# Substitutions in a minibinder against the putative epimerase LsrE

The starting design was a 74-residue minibinder directed at LsrE, a putative epimerase from Gammaproteobacteria.

Target sequence: MQLSAPGWIFIHAESVQNPSEILADIRAIGAKAGLALNPATPLLPYRYLALQLDALMIMTSEPDGRGQQFIATMCEKVSQSREHFPAAECWADGGITLRAARLLAAAGAQHLVIGRALFTTANYDVTLSQFTVL

Starting binder sequence: MRFRAESGDIEAEPYRDSATGRPALAILNEERNLKINIIDDGDGFRIEQLSPDEIVDTFTRPDGSPEEIRFRRI

In silico complex, binder last:
């Protein structure tokens, strides 16, 4: 069994008034501190936190749980993260198909969370292999 | 870590998703320096680490039939 490493802990920007304190608490327990942003939430106002963030999670679909449609304009926010938060690793989550994954990677995303594209397929093994060779 | 699967060899790191507490797997796309994260959903998609050297993903296809993929460390 590989030992579980301390993970990434993301707080949603929309849920907290003072993210700086919570991000510091996350680092204090040995985890990587992340900030997640819903599609409508602009990234650049959070630039003052750049040194306190280990990760940014760019949500690429609406948080409604029904139709996880990839919002291609979120690739702009991914590019903003590379320019203004170069020390934070960029994560993307929400409606990510193979085509979306290529767009997000080209924009500079470093981590993709893939769910629905895998479990709505008849061939999980084939679909997974396609993501590993984008 | 390197794992052997039926469709080929992959570089992957098992971990625990902090939001759900469930197993997860970060699979490296080396050409793009990109990690593909898949997370046990507690339902039709399960990840189980059987030993330090073996991980099994179990997936329920849309028609209800199961698929199992084994990753053996090399």
């Amino acid at each position: 069994m590989q030992l579980s490493a301390p993970g990434w802990i993301f707080i949603h920007a929309e849920s907290v008034q003072n993210p700086s304190e919570i991000l510091a608490d996350i680092r204090a327990i040995g985890a990587k501190a992340g900030l997640a942003l819903n599609p409508a939430t602009p990234l650049l106002p959070y630039r003052y936190l750049a040194l306190q963030l280990d990760a940014l999670m760019i949500m690429t679909s609406e948080p409604d749980g029904r139709g996880q449609q990839f919002i291609a304009t979120m690739c702009e926010k991914v590019s903003q993260s590379r320019e203004h938060f170069p020390a934070a690793e960029c994560w993307a989550d929400g409606g990510i198909t193979l085509r979306a994954a290529r767009l997000l990677a080209a924009a500079g995303a470093q981590h993709l969370v893939i769910g629905r594209a895998l479990f709505t397929t008849a061939n999980y093994d084939v679909t997974l292999s396609q993501f590993t060779v984008l | 870590m390197r794992f052997r699967a039926e469709s080929g060899d992959i570089e992957a790191e098992p971990y625990r998703d902090s939001a759900t507490g469930r197993p997860a797997l970060a699979i490296l796309n080396e050409e793009r320096n990109l990690k593909i994260n898949i997370i046990d959903d507690g339902d039709g998609f399960r990840i189980e680490q059987l030993s330090p050297d073996e991980i099994v993903d179990t997936f329920t296809r849309p028609d209800g039939s199961p698929e199992e993929i084994r990753f053996r460390r090399i």

The binder's fourth strand paired with the target's strand around Leu112 and Ile114, with binder Ile36 lying against both residues and target Phe131. Binder Phe45, Asp57, Phe59, Glu67 and Ile69 gathered around target Tyr124, while binder Asn29 and Arg32 hydrogen-bonded to the target's C-terminal backbone.

All structures and outcomes described here were computed, with each model judged at its interface, and none was measured. Every variant was made by substituting binder residues in the incumbent, the best design up to that point, and was compared with it.

## Asparagine 37 to aspartate, phenylalanine 45 to tryptophan, phenylalanine 59 to methionine

Together these substitutions reduced predicted binding. Asp37 hydrogen-bonded to target His111 but lost asparagine's side-chain bond to the target Leu112 backbone. Trp45 and Met59 both reached more of the target, including Arg116. The broader contact did not pay off, though no single substitution could be blamed.

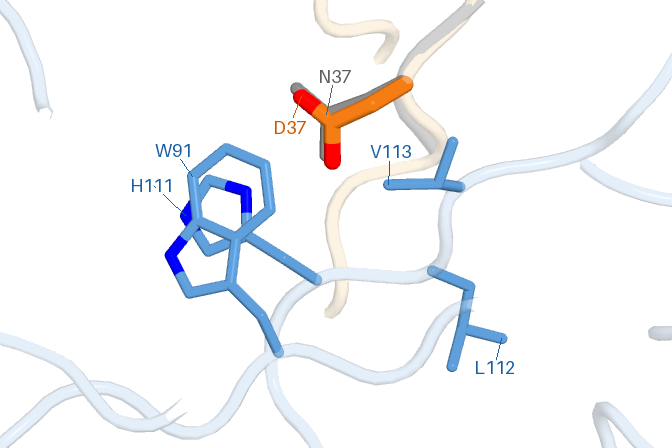
Asparagine 37 to aspartate near target Trp91, His111, Leu112 and Val113, with the old side chain gray, the new one orange and target residues blue. Here and below, any dashes link polar atoms that lie close in one sampled model; a bond that most other predictions lack is treated as absent in the text.

## Isoleucine 38 to tryptophan

Computed binding went down sharply. Isoleucine had only grazed target Ile114 and Tyr124, whereas tryptophan pressed against both and against Phe119. The large ring may have crowded the space beside the paired strands.

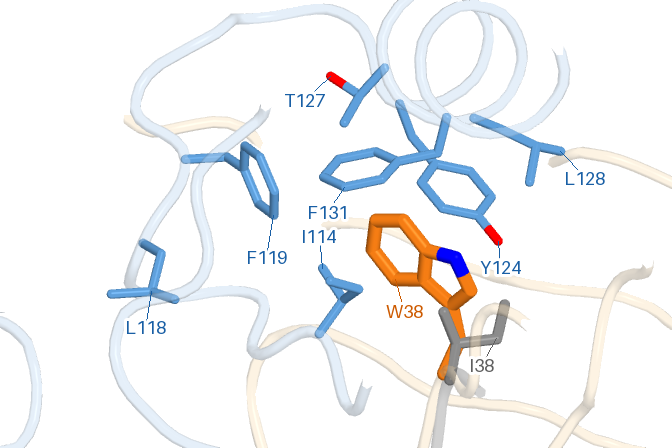
Isoleucine 38 to tryptophan among target Ile114, Phe119 and Tyr124.

## Serine 7 to aspartate, glutamate 13 to serine, asparagine 29 to serine

This variant was far less likely to bind, by the model, and could not be placed reliably on the target. Ser7 had hydrogen-bonded to target Asp125, which an aspartate might repel, and Asn29 had held the backbone of target Phe131 and Thr132. Glu13 had made little contact. The individual effects were not separated.

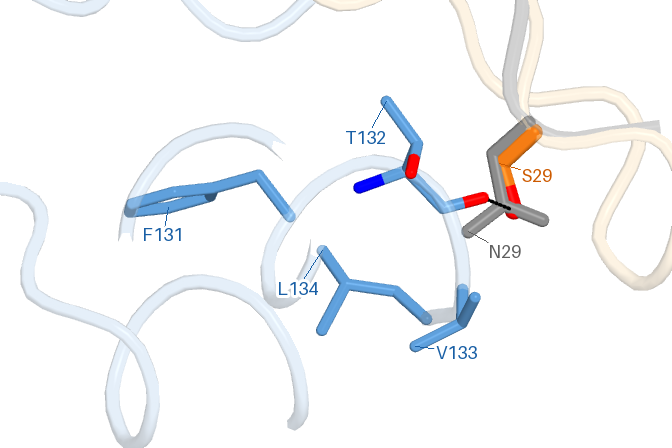
Asparagine 29 to serine beside target Phe131 and Thr132.

## Glutamate 31 to aspartate, lysine 35 to leucine, phenylalanine 59 to histidine

The calculation disfavored this combination. Leu35 preserved lysine's backbone pairing and contact with target His111, while Asp31 gave up a marginal touch on target Leu134. His59 stayed against target Tyr124 but lost Phe119, a possible hydrophobic cost.

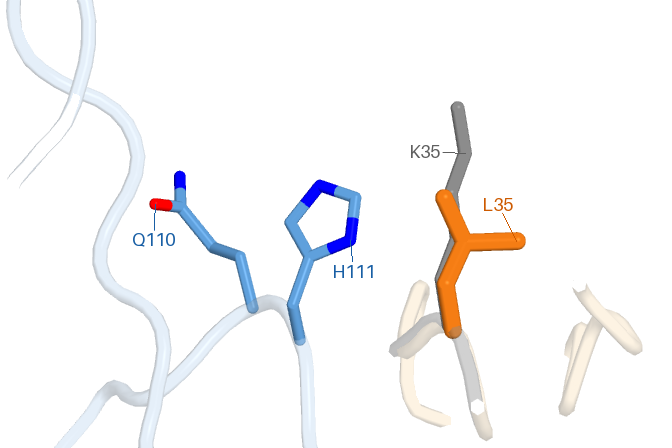
Lysine 35 to leucine beside target Gln110 and His111.

## Isoleucine 36 to tyrosine

The substitution was computed to be strongly unfavorable. Tyrosine kept isoleucine's hydrophobic partners, reached target Leu134 and hydrogen-bonded to the target Phe131 backbone. However, binder Asn29 and Arg61 lost bonds to the backbone of target Thr132 and Ala122, respectively, suggesting that the ring disturbed the surrounding fit.

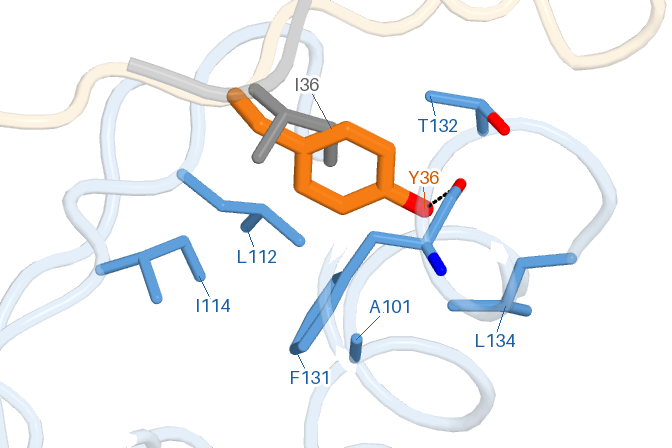
Isoleucine 36 to tyrosine among target Leu112, Ile114, Phe131 and Leu134.

## Isoleucine 36 to valine

Predicted binding was essentially unchanged, and the starting design remained the incumbent. The shorter side chain lost target Leu112 but kept Ile114 and Phe131. New packing by binder Ile38 and Phe45 may have compensated.

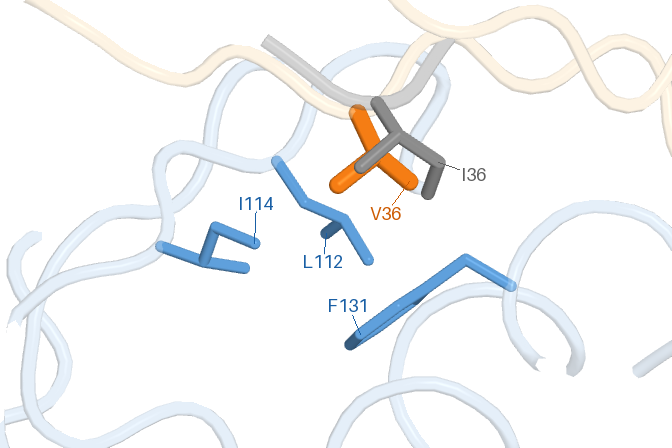
Isoleucine 36 to valine near target Leu112, Ile114 and Phe131.

## Asparagine 37 to methionine

Computed binding fell steeply. Methionine maintained the strand pairing and lay against target Trp91, Leu112 and Val113, but lacked the amide that had bonded to the Leu112 backbone. That loss probably mattered, and binder Glu67 also let go of target Tyr124.

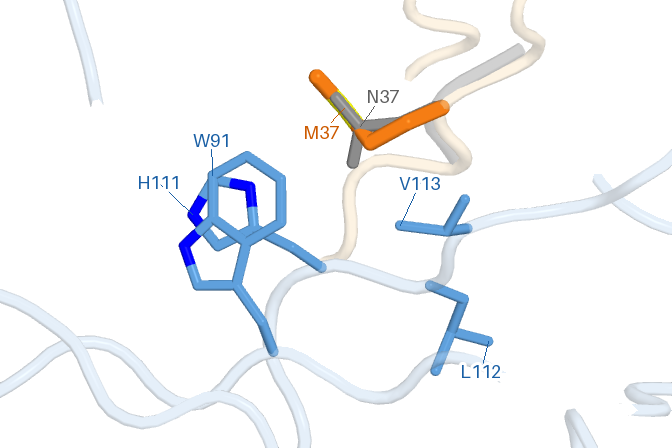
Asparagine 37 to methionine near target Trp91, Leu112 and Val113.

## Glutamate 6 to proline

Predicted binding improved, and this variant became the incumbent. Glutamate had made no lasting contact, whereas proline rested on target Asp125. Removing a negative charge near that aspartate plausibly helped, as might stiffening the binder loop.

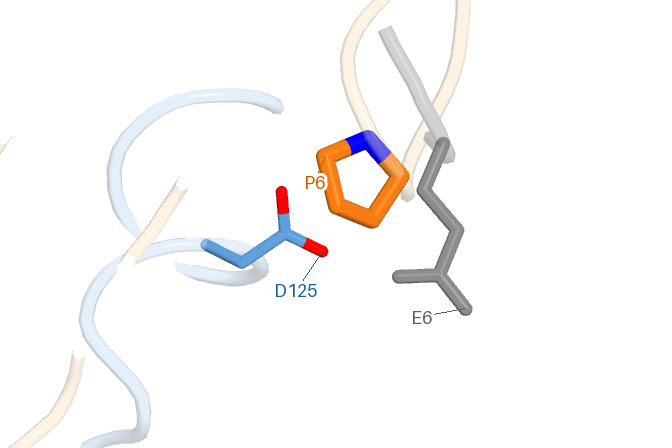
Glutamate 6 to proline beside target Asp125.

## Asparagine 37 to phenylalanine

The calculation strongly disfavored this variant. The ring met target Trp91 and His111, but the Val113 contact and the side-chain bond to the Leu112 backbone disappeared. As with methionine, hydrophobic bulk seemed a poor exchange for a well-placed hydrogen bond.

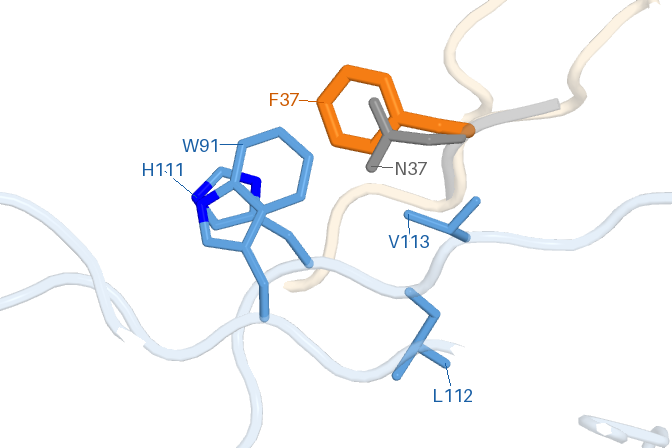
Asparagine 37 to phenylalanine near target Trp91, His111, Leu112 and Val113.

## Isoleucine 36 to aspartate

By the model, this variant was much less likely to bind, and no dependable binding arrangement emerged. Isoleucine had sat among target Leu112, Ile114 and Phe131, where burying a carboxylate would be expected to be costly.

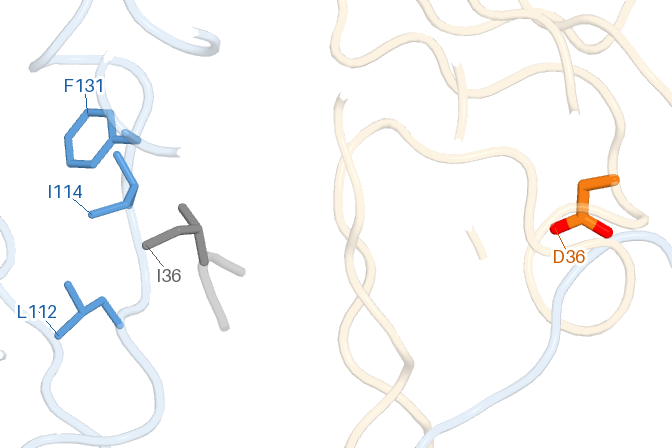
Isoleucine 36 to aspartate, overlaid on the earlier design's pose near target Leu112, Ile114 and Phe131.

## Alanine 5 to lysine

Computed binding went up, so Lys5 joined Pro6 in the incumbent. Alanine had not engaged the target. Lysine formed a salt bridge with target Asp125 and hydrogen-bonded to its backbone and to target Ser129. Binder Ser7 also gained contacts along this helix, and these additions apparently outweighed some packing lost elsewhere.

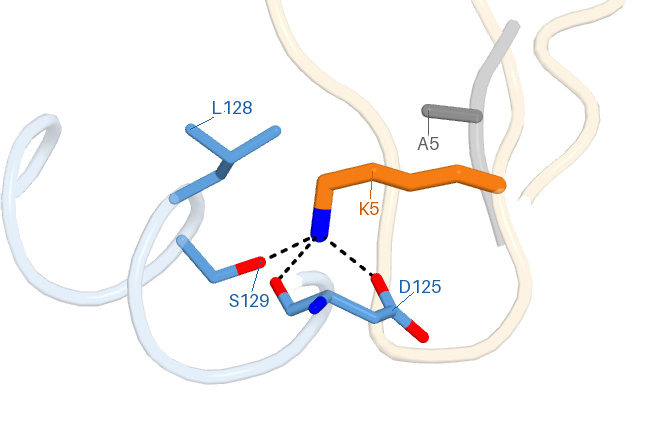
Alanine 5 to lysine near target Asp125, Leu128 and Ser129.

## Lysine 5 to alanine, proline 6 to glutamate, lysine 35 to arginine

Predicted binding was greatly reduced. The salt bridge vanished, Glu6 put a like charge near target Asp125, and binder Ser7 lost its added contacts. Arg35 kept the strand pairing and touched target His111. Undoing both earlier gains was the likeliest cause, although arginine's effect was not isolated.

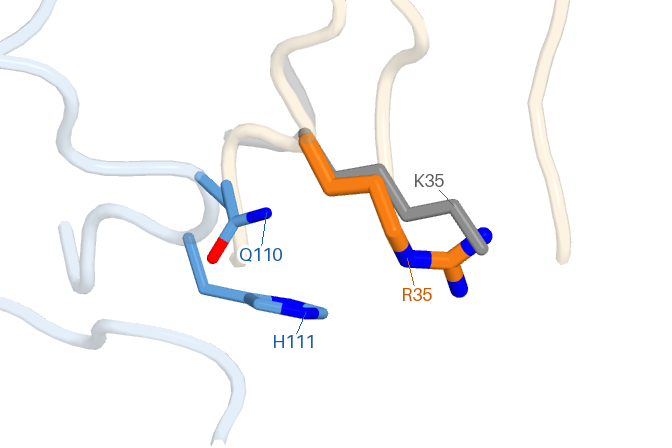
Lysine 35 to arginine beside target Gln110 and His111.

## Isoleucine 27 to leucine, phenylalanine 45 to isoleucine, phenylalanine 59 to arginine

The calculation favored this set, and all three substitutions were carried forward. Leu27 settled against target Leu128 and Thr132, which isoleucine had only brushed. Ile45 kept target Tyr124 and traded Arg116 for Leu118 and Phe119. Arg59 replaced phenylalanine's packing on target Arg116 and Phe119 with hydrogen bonds to the backbone of Leu118, Phe119 and Thr121, while lying against Tyr124.

Arginine is well suited to donating bonds to carbonyls at a helix end, but the credit belonged to the set as a whole. The gain came despite binder Asp41 and Asp43 losing salt bridges to target Arg116.

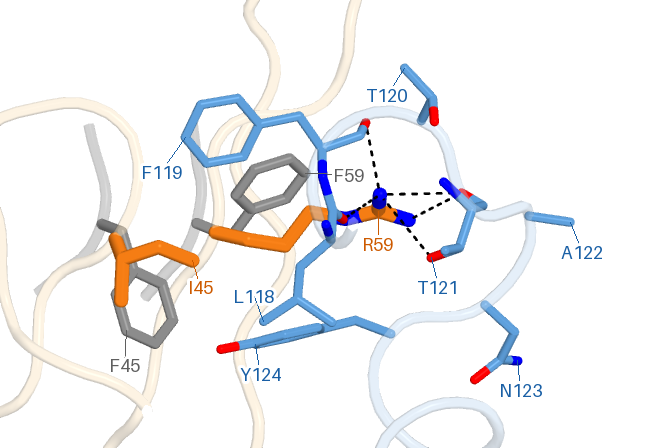
Phenylalanine 59 to arginine and phenylalanine 45 to isoleucine near target Leu118, Phe119, Thr121 and Tyr124.

## Isoleucine 36 to tyrosine, in the updated incumbent

Computed binding went down in this background too. Tyrosine again added target Leu134 and a bond to the Phe131 backbone, while binder Asn29 lost its own bond to that backbone. The two side chains may have competed for the target's C-terminal end.

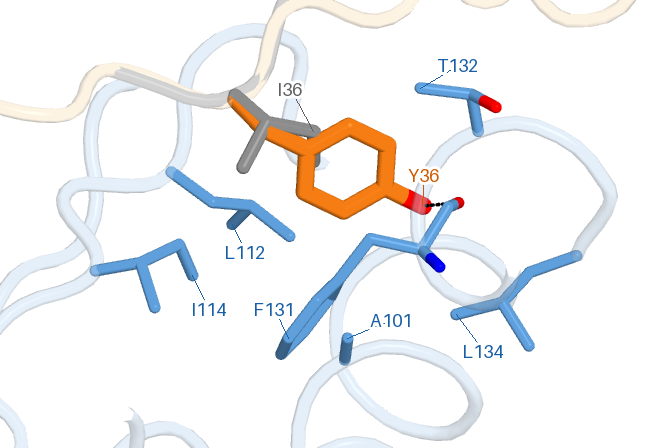
Isoleucine 36 to tyrosine near target Leu112, Ile114, Phe131 and Leu134.

## Tyrosine 15 to serine, leucine 28 to asparagine, phenylalanine 71 to isoleucine

The combination was computed to be unfavorable. These positions hardly touched the target before or after, so their direct contacts explained little. Binder Ile36 and Asn37 lost some packing, perhaps because the substitutions altered the binder's own sheet.

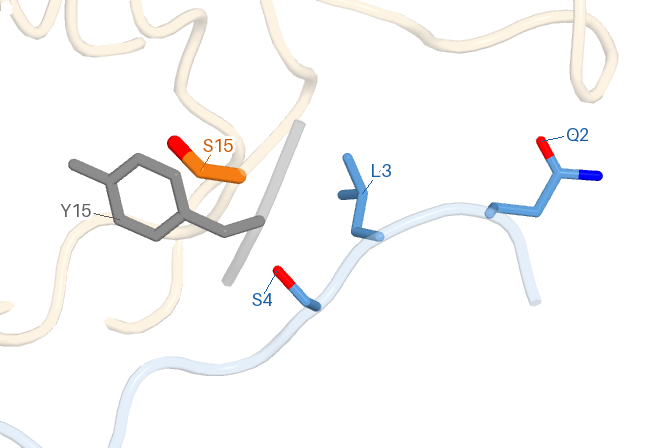
Tyrosine 15 to serine near target Gln2, Leu3 and Ser4.

## Aspartate 57 to leucine

Predicted binding was markedly reduced. Leucine still touched target Tyr124 but could not hydrogen-bond to it as aspartate had, suggesting that this tyrosine needed a polar partner. Binder Lys5 and Pro6 also lost contacts around target Asp125.

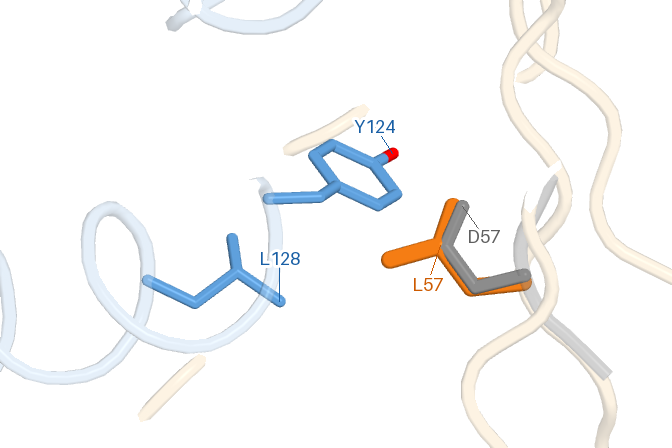
Aspartate 57 to leucine near target Tyr124 and Leu128.

## Serine 18 to phenylalanine

Computed binding stayed about level, and serine was kept. This loop position exchanged a hydrogen bond to the target Trp8 backbone for packing on target Gly7, Ile9, Ile29 and Ala31, apparently an even trade.

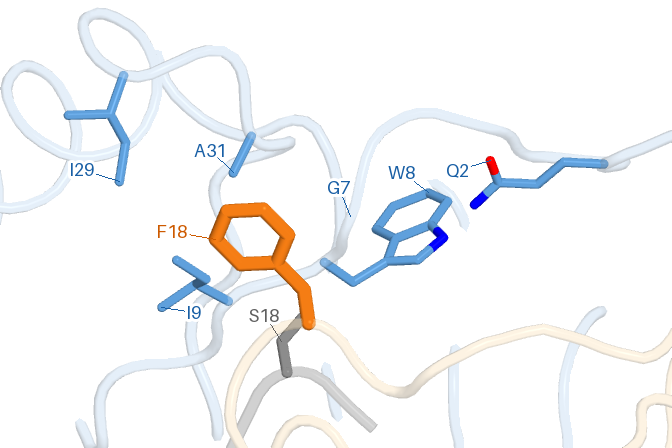
Serine 18 to phenylalanine near target Gly7, Trp8, Ile9, Ile29 and Ala31.

## Leucine 34 to histidine

The model rated this variant less likely to bind. Histidine kept target Gln110 but traded Leu112 for Leu134, and binder Asn29, Arg32 and Asn37 lost bonds to the target backbone. The more polar ring probably seated the strand less well.

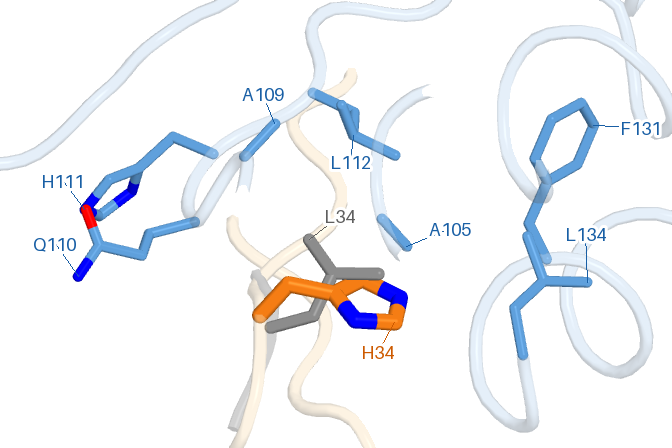
Leucine 34 to histidine near target Gln110, Leu112 and Leu134.

## Lysine 5 to alanine

On its own, this reversal reduced predicted binding. Alanine lost lysine's bonds to target Asp125 and Ser129, and binder Ser7 loosened from the same helix, supporting a direct contribution from lysine.

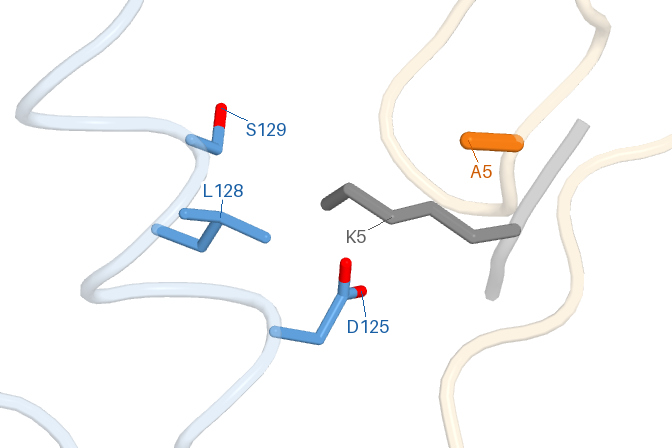
Lysine 5 to alanine near target Asp125, Leu128 and Ser129.

## The resulting design

The best design carried Lys5, Pro6, Leu27, Ile45 and Arg59. Its predicted binding was far better than that of the start, and its interface was modelled with confidence.

Final binder sequence: MRFRKPSGDIEAEPYRDSATGRPALALLNEERNLKINIIDDGDGIRIEQLSPDEIVDTRTRPDGSPEEIRFRRI

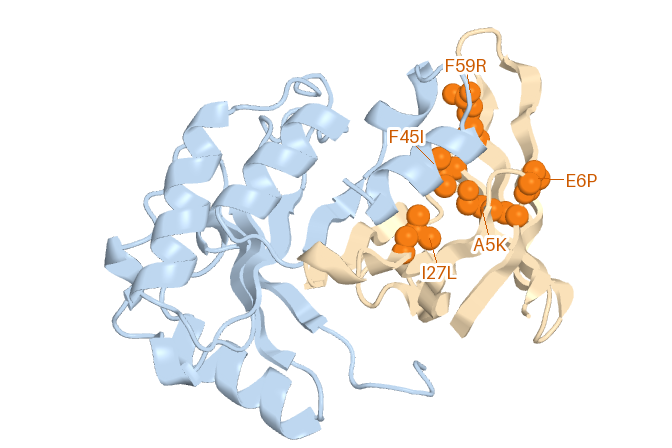
The whole final complex, with the target pale blue, the binder pale orange and side chains that differ from the start as orange spheres.

## What the predictions favored against this target

Along target Gln110 to Ile114, the predictions favored backbone pairing supported by leucine at binder position 34, isoleucine or valine at 36, and asparagine at 37, whose amide bonded to the target backbone. Histidine at 34, tyrosine or aspartate at 36, large hydrophobic residues at 37 and tryptophan at 38 were all disfavored.

Near target Asp125, the calculation preferred lysine at binder position 5 and proline over glutamate at 6, with Ser7 bonding alongside. Acidic side chains there appeared best avoided. Target Tyr124 favored a hydrogen-bonding partner, binder Asp57, over leucine. Aliphatic residues at binder positions 27 and 45, with arginine at 59 bonding to the target backbone, were favored as a group. Throughout, added bulk did not improve predicted binding when it came at the expense of existing hydrogen bonds.